The starting design is a nanobody that sits against a largely helical surface of the bacterial regulatory protein MgsR. All structures and effects described here come from structure prediction, with no measurement of binding.

Target sequence: MKFYGYKKCGTCRKAMKWLDEKNIAYDFIDITEQPPKQVELKKALAAGYQINDLFNKSGGQYRELNMKEQLPTMSPKEALKLLTGNGYLVKRPLCLDGANVTVGFNAVAYEETWG

Starting nanobody sequence: QVQLQESGGGLVQAGGSLRLSCAASGYISSIFMVGWYRQAPGKEREFVAAIFNNGVTGYADSVKGRFTISRDNAKNTVYLQMNSLKPEDTAVYYCAAHVEPGDDFYTYWGQGTQVTVSS

Co-folded model of the target and the binder:
């Protein structure tokens, strides 16, 4: 399982604690250094997430770059290109293993997907 | 350090056009987004348009379709083409450069250029 996360993110710490307690192995990737590839973000869309769900809406960069104002005027293609170029904007943690994808942390979703 | 110099402001009649320029100098390779903002008297500064280092552009809903942001990398200059101007577009326009993302990213601001749209 790939785990795109950020060590200073409290949600990421909760998710890693959940995985560690279940003895689920994962490969931690710092999302700010190595943003997800376009194919990986498209897997999240295929799993039922909307393009807006892929953005870190509570993040400082989302606010400072005025993404709330900009996103409604962007095509999905442009929004994906932006996420691959700036990992601070990507909702985390992002977990992938084959076709299985989770965006953010939800204990019920984690039990259903990774459990 | 990044220095920004705006130009191209002025007085224009409603329905007219202006082209603003934002010339960047210094450590410009670190810039990942250049944005245009505006502030009318007694109002908070508001977002207008942005261009990212990968060429993606974004606009505030109030200017979409009338304003176009573009970049000339050879001149290290970002442009804002403002068409179909309205009196409510009257403001001081600022460019801002957002450099190297991090926990605490840095923003450099220009001094602003006045745009006045008469009815």
């Amino acid at each position: 399982m790939k785990f795109y996360g950020y060590k200073k993110c409290g949600t990421c710490r909760k998710a890693m604690k959940w995985l560690d307690e279940k003895n689920i192995a994962y490969d931690f990737i710092d999302i700010t250094e190595q943003p997800p590839k376009q194919v990986e973000l498209k897997k999240a869309l295929a799993a039922g997430y909307q393009i807006n769900d892929l953005f870190n809406k509570s993040g400082g960069q989302y606010r400072e770059l005025n993404m709330k104002e900009q996103l409604p005027t962007m095509s999905p293609k442009e929004a994906l290109k932006l996420l691959t170029g700036n990992g601070y904007l990507v909702k985390r943690p992002l977990c992938l293993d084959g076709a299985n994808v989770t965006v953010g942390f939800n204990a019920v979703a984690y039990e259903e997907t990774w459990g | 350090q990044v220095q920004l110099q705006e130009s191209g402001g002025g007085l224009v009649q409603a329905g007219g056009s202006l082209r603003l320029s934002c010339a960047a100098s210094g450590y410009i390779s670190s810039i990942f987004m250049v944005g245009w903002y505006r502030q009318a008297p007694g109002k908070e500064r508001e977002f207008v348009a942005a261009i990212f280092n990968n060429g993606v552009t974004g606009y505030a809903d109030s200017v979409k379709g009338r304003f176009t942001i573009s970049r000339d990398n050879a001149k290290n200059t970002v442009y804002l083409q403002m068409n179909s101007l309205k009196p409510e577009d009257t403001a001081v326009y600022y460019c801002a450069a957002h450099v190297e993302p991090g926990d605490d990213f840095y923003t450099y601001w220009g001094q602003g250029t006045q745009v006045t749209v008469s009815s």

Residues are numbered sequentially along each chain, not by an antibody scheme. The binder's Phe32 and Met33 (CDR1) and His98 (CDR3) gather around target Leu65. CDR2 covers target Gln70, Met74, Lys81 and Leu82, while CDR3 also reaches Gln61, Glu64 and Tyr88. The framework takes part too, with Tyr37 and Phe47 meeting target Asn66. This design is the initial running best.

The first candidate carries D103G in CDR3, where the aspartate only grazes target Tyr6, Lys8 and Tyr88. Predicted affinity is essentially unchanged, and the replacement is not kept. The glycine brushes target Tyr88, while binder Pro101 and Phe105 lose their packing against target Tyr88 and Glu64, respectively. The aspartate appears to contribute little in this setting.

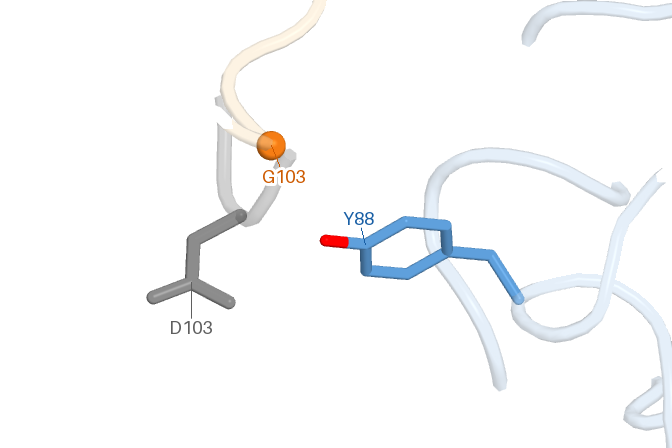
D103G beside target Tyr88, with the old side chain overlaid in gray, the new residue in orange and the target in blue. The close-ups each come from a single predicted structure, whose polar contacts are dashed; the text goes by what most predictions agree on, which may be fewer bonds.

F105K replaces a CDR3 ring that lies against target Gln61 and Glu64. It is expected to reduce affinity and is set aside. The lysine cannot be placed reliably. Despite the nearby glutamate, this site may favor nonpolar packing over a complementary charge.

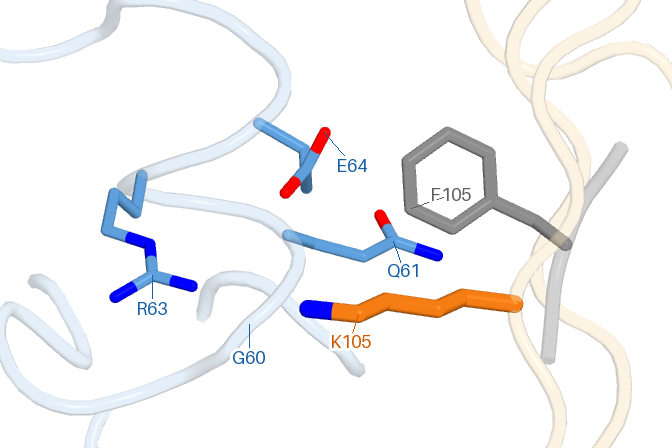
F105K with target Gly60, Gln61, Arg63 and Glu64.

In CDR2, F52M alters a residue resting on target Gln70 and Leu82. Predicted affinity falls sharply, so Phe52 stays. No dependable binding geometry emerges, perhaps because flexible methionine cannot supply the ring's broad, rigid surface.

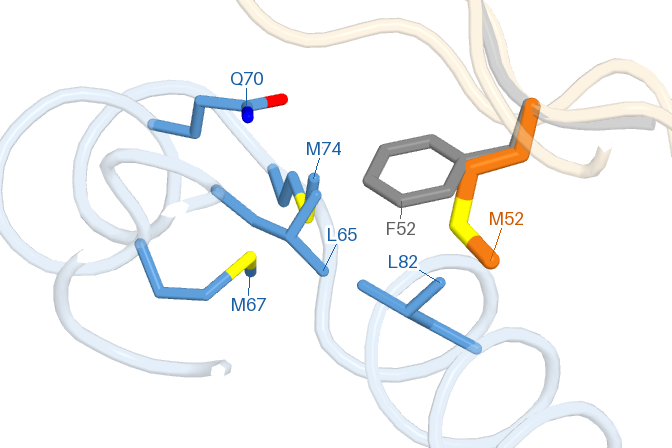
F52M overlaid on the earlier pose, near target Gln70, Met74 and Leu82.

P101R/F105W changes two CDR3 residues, the proline contacting target Tyr88 and the phenylalanine contacting Gln61 and Glu64. The pair is expected to reduce affinity greatly and is dropped. The modelled complex is uncertain. Lost loop rigidity, added charge or excess bulk could each be responsible.

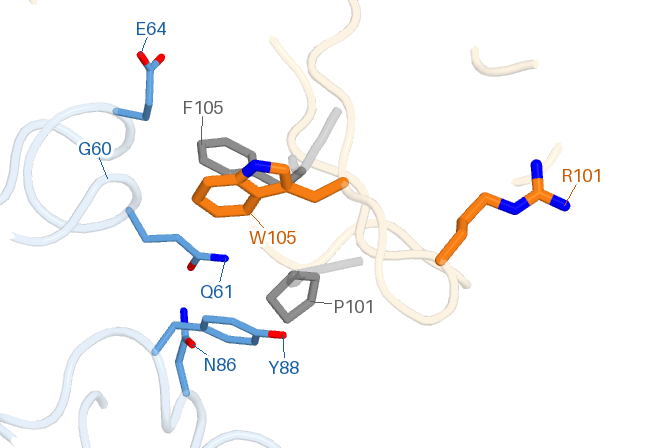
P101R/F105W overlaid on the earlier pose, near target Gln61, Glu64 and Tyr88.

F105L puts a branched aliphatic side chain in place of the ring on target Gln61 and Glu64. Predicted affinity rises, and this candidate becomes the running best. Leu105 keeps both contacts and adds target Leu65, while binder Phe52 gains target Met67 and Met74. A compact hydrophobic group probably fits this helix more closely.

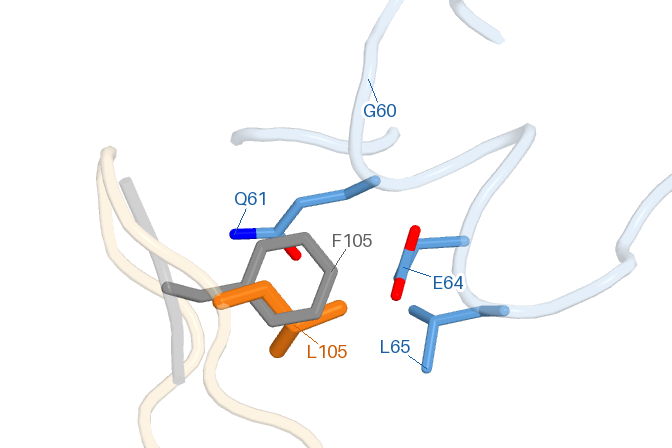
F105L with target Gln61, Glu64 and Leu65.

F32Y adds a hydroxyl to a CDR1 ring that now touches target Leu65 and Asn86. A large rise in predicted affinity follows, and the replacement is carried forward. Tyr32 has the same packing partners, and binder Phe52 loses target Met67, so the contacts do not explain the gain. The hydroxyl may suit the polar surroundings of target Asn86.

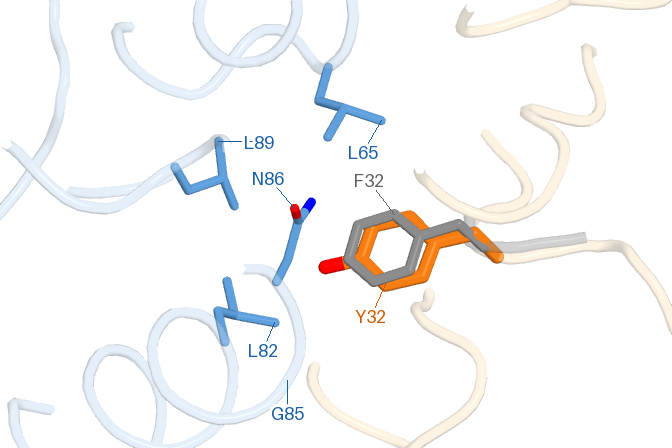
F32Y with target Leu65, Asn86 and Leu89.

G58L/H98Y replaces a CDR2 glycine that skims target Gln70, Thr73 and Met74, along with the histidine on target Leu65. Predicted affinity falls steeply, and neither change is retained. The candidate has no well-defined placement. Leucine may crowd a close approach to the target, although its effect cannot be separated from the tyrosine's.

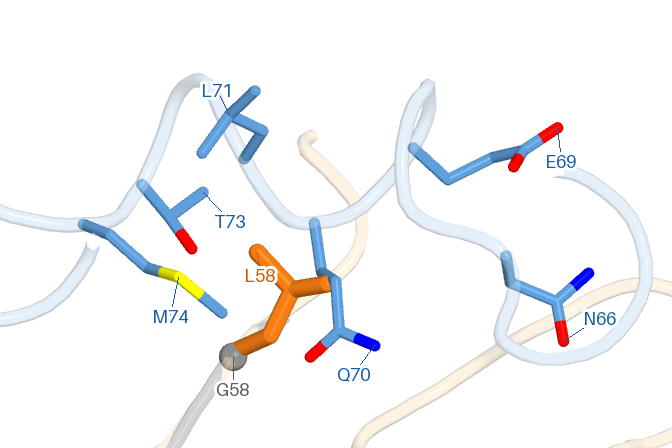
G58L overlaid on the earlier pose, near target Gln70, Thr73 and Met74.

In V56F/L105R, the original CDR2 valine nestles among target Met74, Glu78, Lys81 and Leu82, and the leucine meets Gln61, Glu64 and Leu65. This combination is expected to reduce affinity substantially, leaving the running best unchanged. New contacts cannot be assigned with confidence. Arginine recalls the earlier lysine at 105, but an oversized ring at 56 is also a plausible cause.

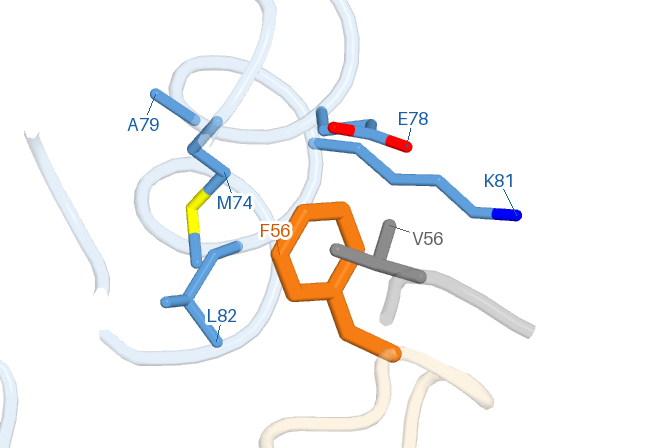
V56F with target Met74, Glu78, Lys81 and Leu82.

N54V/D103G spans CDR2 and CDR3. In the running best, Asn54 lightly touches target Lys81 and Leu82, and Asp103 hydrogen-bonds to target Tyr6 and Tyr88. The pair is expected to enhance affinity, and both replacements are kept. Val54 packs against target Lys81 and forms a backbone hydrogen bond to it, while the Gly103 backbone bonds to target Gln61. D103G alone was neutral, which hints at a role for the valine, but the different background leaves the credit unresolved.

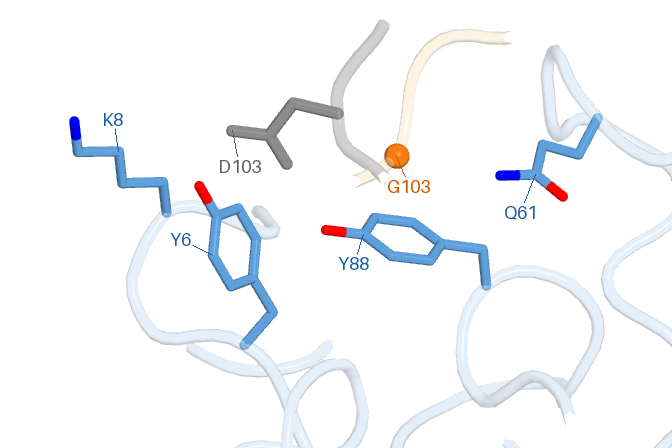
D103G with target Tyr6, Lys8, Gln61 and Tyr88.

E100R reverses the charge of a CDR3 residue in marginal contact with target Gln61, Asn86 and Tyr88. Predicted affinity holds about level, so Glu100 remains. The arginine hydrogen-bonds to target Gln61 and Asn86 and leans on the latter. These bonds may only repay the cost of desolvating and ordering a long side chain.

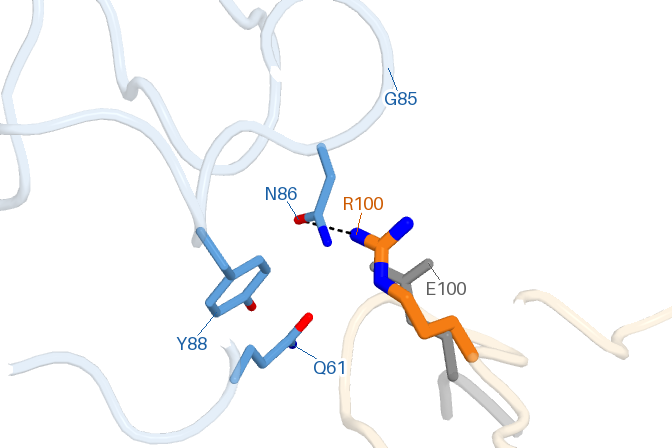
E100R with target Gln61, Asn86 and Tyr88.

Y32F/D104K alters the tyrosine that contacts target Leu65 and by now hydrogen-bonds to Asn86, plus a CDR3 aspartate with no consistent target partner. Predicted affinity falls markedly, and the candidate is discarded. Phe32 touches both target residues without the hydrogen bond, Lys104 finds no steady partner, and binder Tyr37 stops packing against target Asn66. The missing hydroxyl is a likely cause, though this pair does not isolate it.

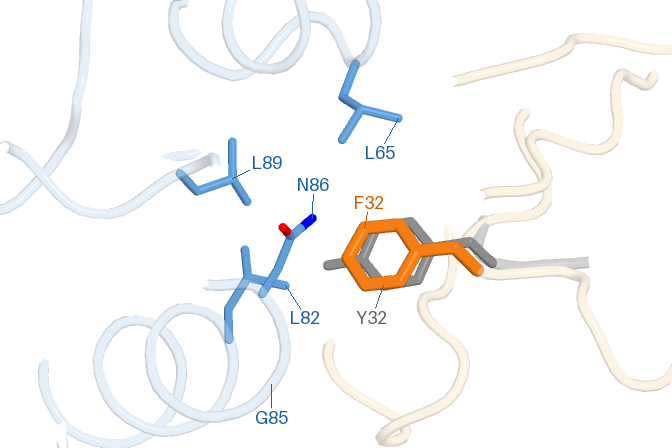
Y32F with target Leu65, Gly85 and Asn86.

Y32F alone changes that same tyrosine on target Leu65 and Asn86, leaving binder Asp104 intact. The fall in predicted affinity is again large, and Tyr32 is retained. Phe32 holds only target Leu65. Elsewhere, packing is lost at target Asn66 and rearranged around Met74 and Leu82. Removing the hydroxyl is therefore enough for the predicted loss, plausibly because its bond to target Asn86 helps position the wider interface.

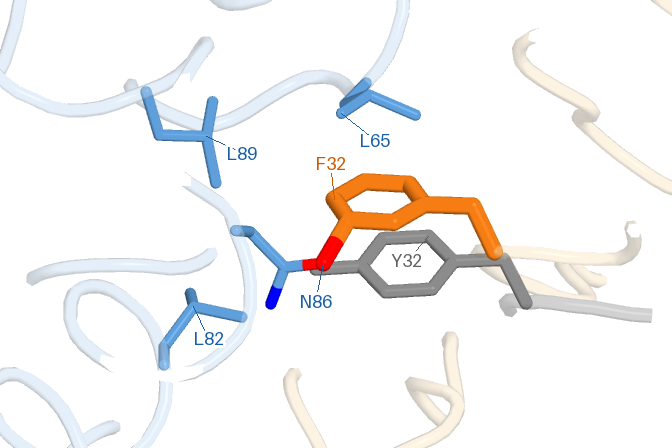
Y32F with target Leu65, Leu82, Asn86 and Leu89.

G102L/G103E gives side chains to two CDR3 glycines whose backbones bond to target Tyr88 and Gln61, respectively. The change is expected to reduce affinity and is not adopted. The backbones trade partners, and Glu103 adds a salt bridge to target Lys8, a hydrogen bond to Tyr6 and packing against Tyr88. Binder Thr107 bonds to target Glu64, while binder Val56 loses target Lys81. The added contacts do not account for the decline, which may reflect strain in the loop.

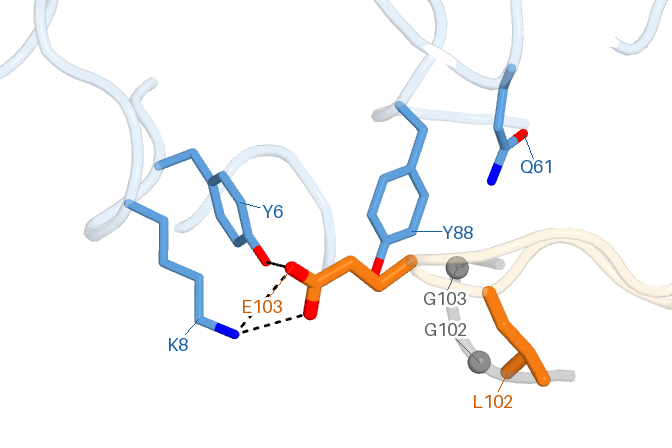
G102L/G103E with target Tyr6, Lys8, Gln61 and Tyr88.

A50Y enlarges a CDR2 residue that just reaches target Gln70. Predicted affinity falls far below that of the running best, which stands. No trustworthy pose is obtained, suggesting too little room for an aromatic ring.

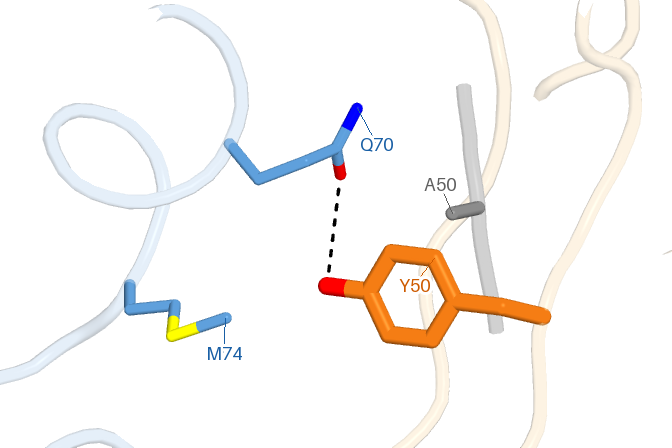
A50Y with target Gln70 and Met74.

G58V changes only the glycine lying close to target Gln70, Thr73 and Met74. It is expected to reduce affinity severely, so Gly58 stays. As with the candidate containing leucine here, the binding geometry is unresolved. Both results fit a site that needs glycine's small size or backbone freedom.

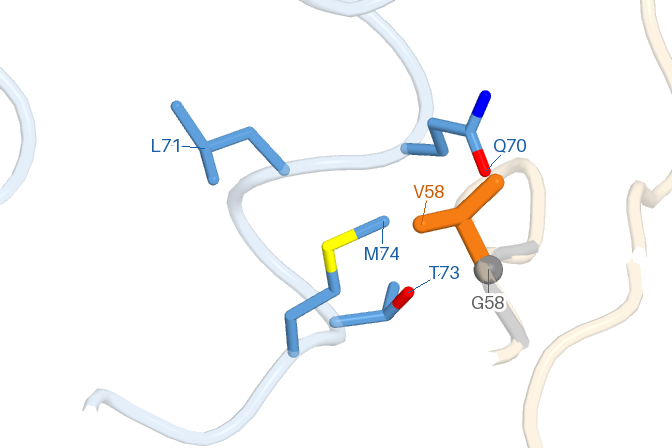
G58V overlaid on the earlier pose, near target Gln70, Thr73 and Met74.

F52M/D104E replaces the ring now seated on target Gln70, Met74 and Leu82 and lengthens the aspartate that lacks a steady partner. Predicted affinity falls heavily, and the pair is rejected. The complex is too uncertain to assign contacts. Since F52M alone behaved similarly, loss of the ring is the likelier cause.

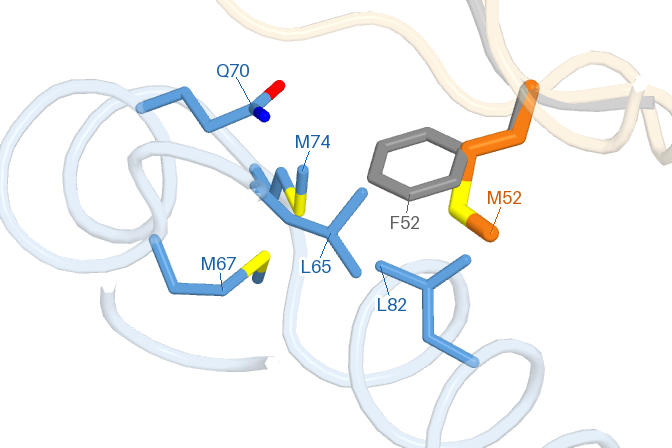
F52M overlaid on the earlier pose, near target Met67, Gln70, Met74 and Leu82.

The best design overall is F32Y/N54V/D103G/F105L, with a confidently modelled interface and a predicted affinity far above that of the start.

Final nanobody sequence: QVQLQESGGGLVQAGGSLRLSCAASGYISSIYMVGWYRQAPGKEREFVAAIFNVGVTGYADSVKGRFTISRDNAKNTVYLQMNSLKPEDTAVYYCAAHVEPGGDLYTYWGQGTQVTVSS

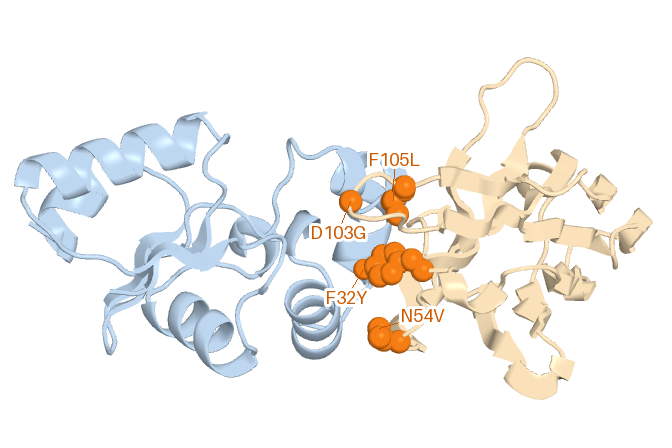
The final complex, with the target in pale blue, the binder in pale orange and the side chains that differ from the start as orange spheres.

Against MgsR, the predictions favor a binder that surrounds target Leu65 with Tyr32, Met33, His98 and Leu105. Position 32 does best with a ring bearing a hydroxyl that can reach target Asn86, and 105 with a compact hydrophobic side chain. In CDR2, aromatic Phe52 and the small nonpolar Val54 and Val56 cover the target patch around Met74, Lys81 and Leu82. Framework Tyr37 and Phe47 hold target Asn66, and binder glycines 102 and 103 offer backbone hydrogen bonds to target Tyr88 and Gln61.

The predictions disfavor bulk at binder positions 50 and 58, methionine at 52, positive charge at 105 and loss of the Tyr32 hydroxyl. Extra polar contacts from charged CDR3 side chains bring no predicted gain in the candidates examined, so close fit appears to matter more than added charge.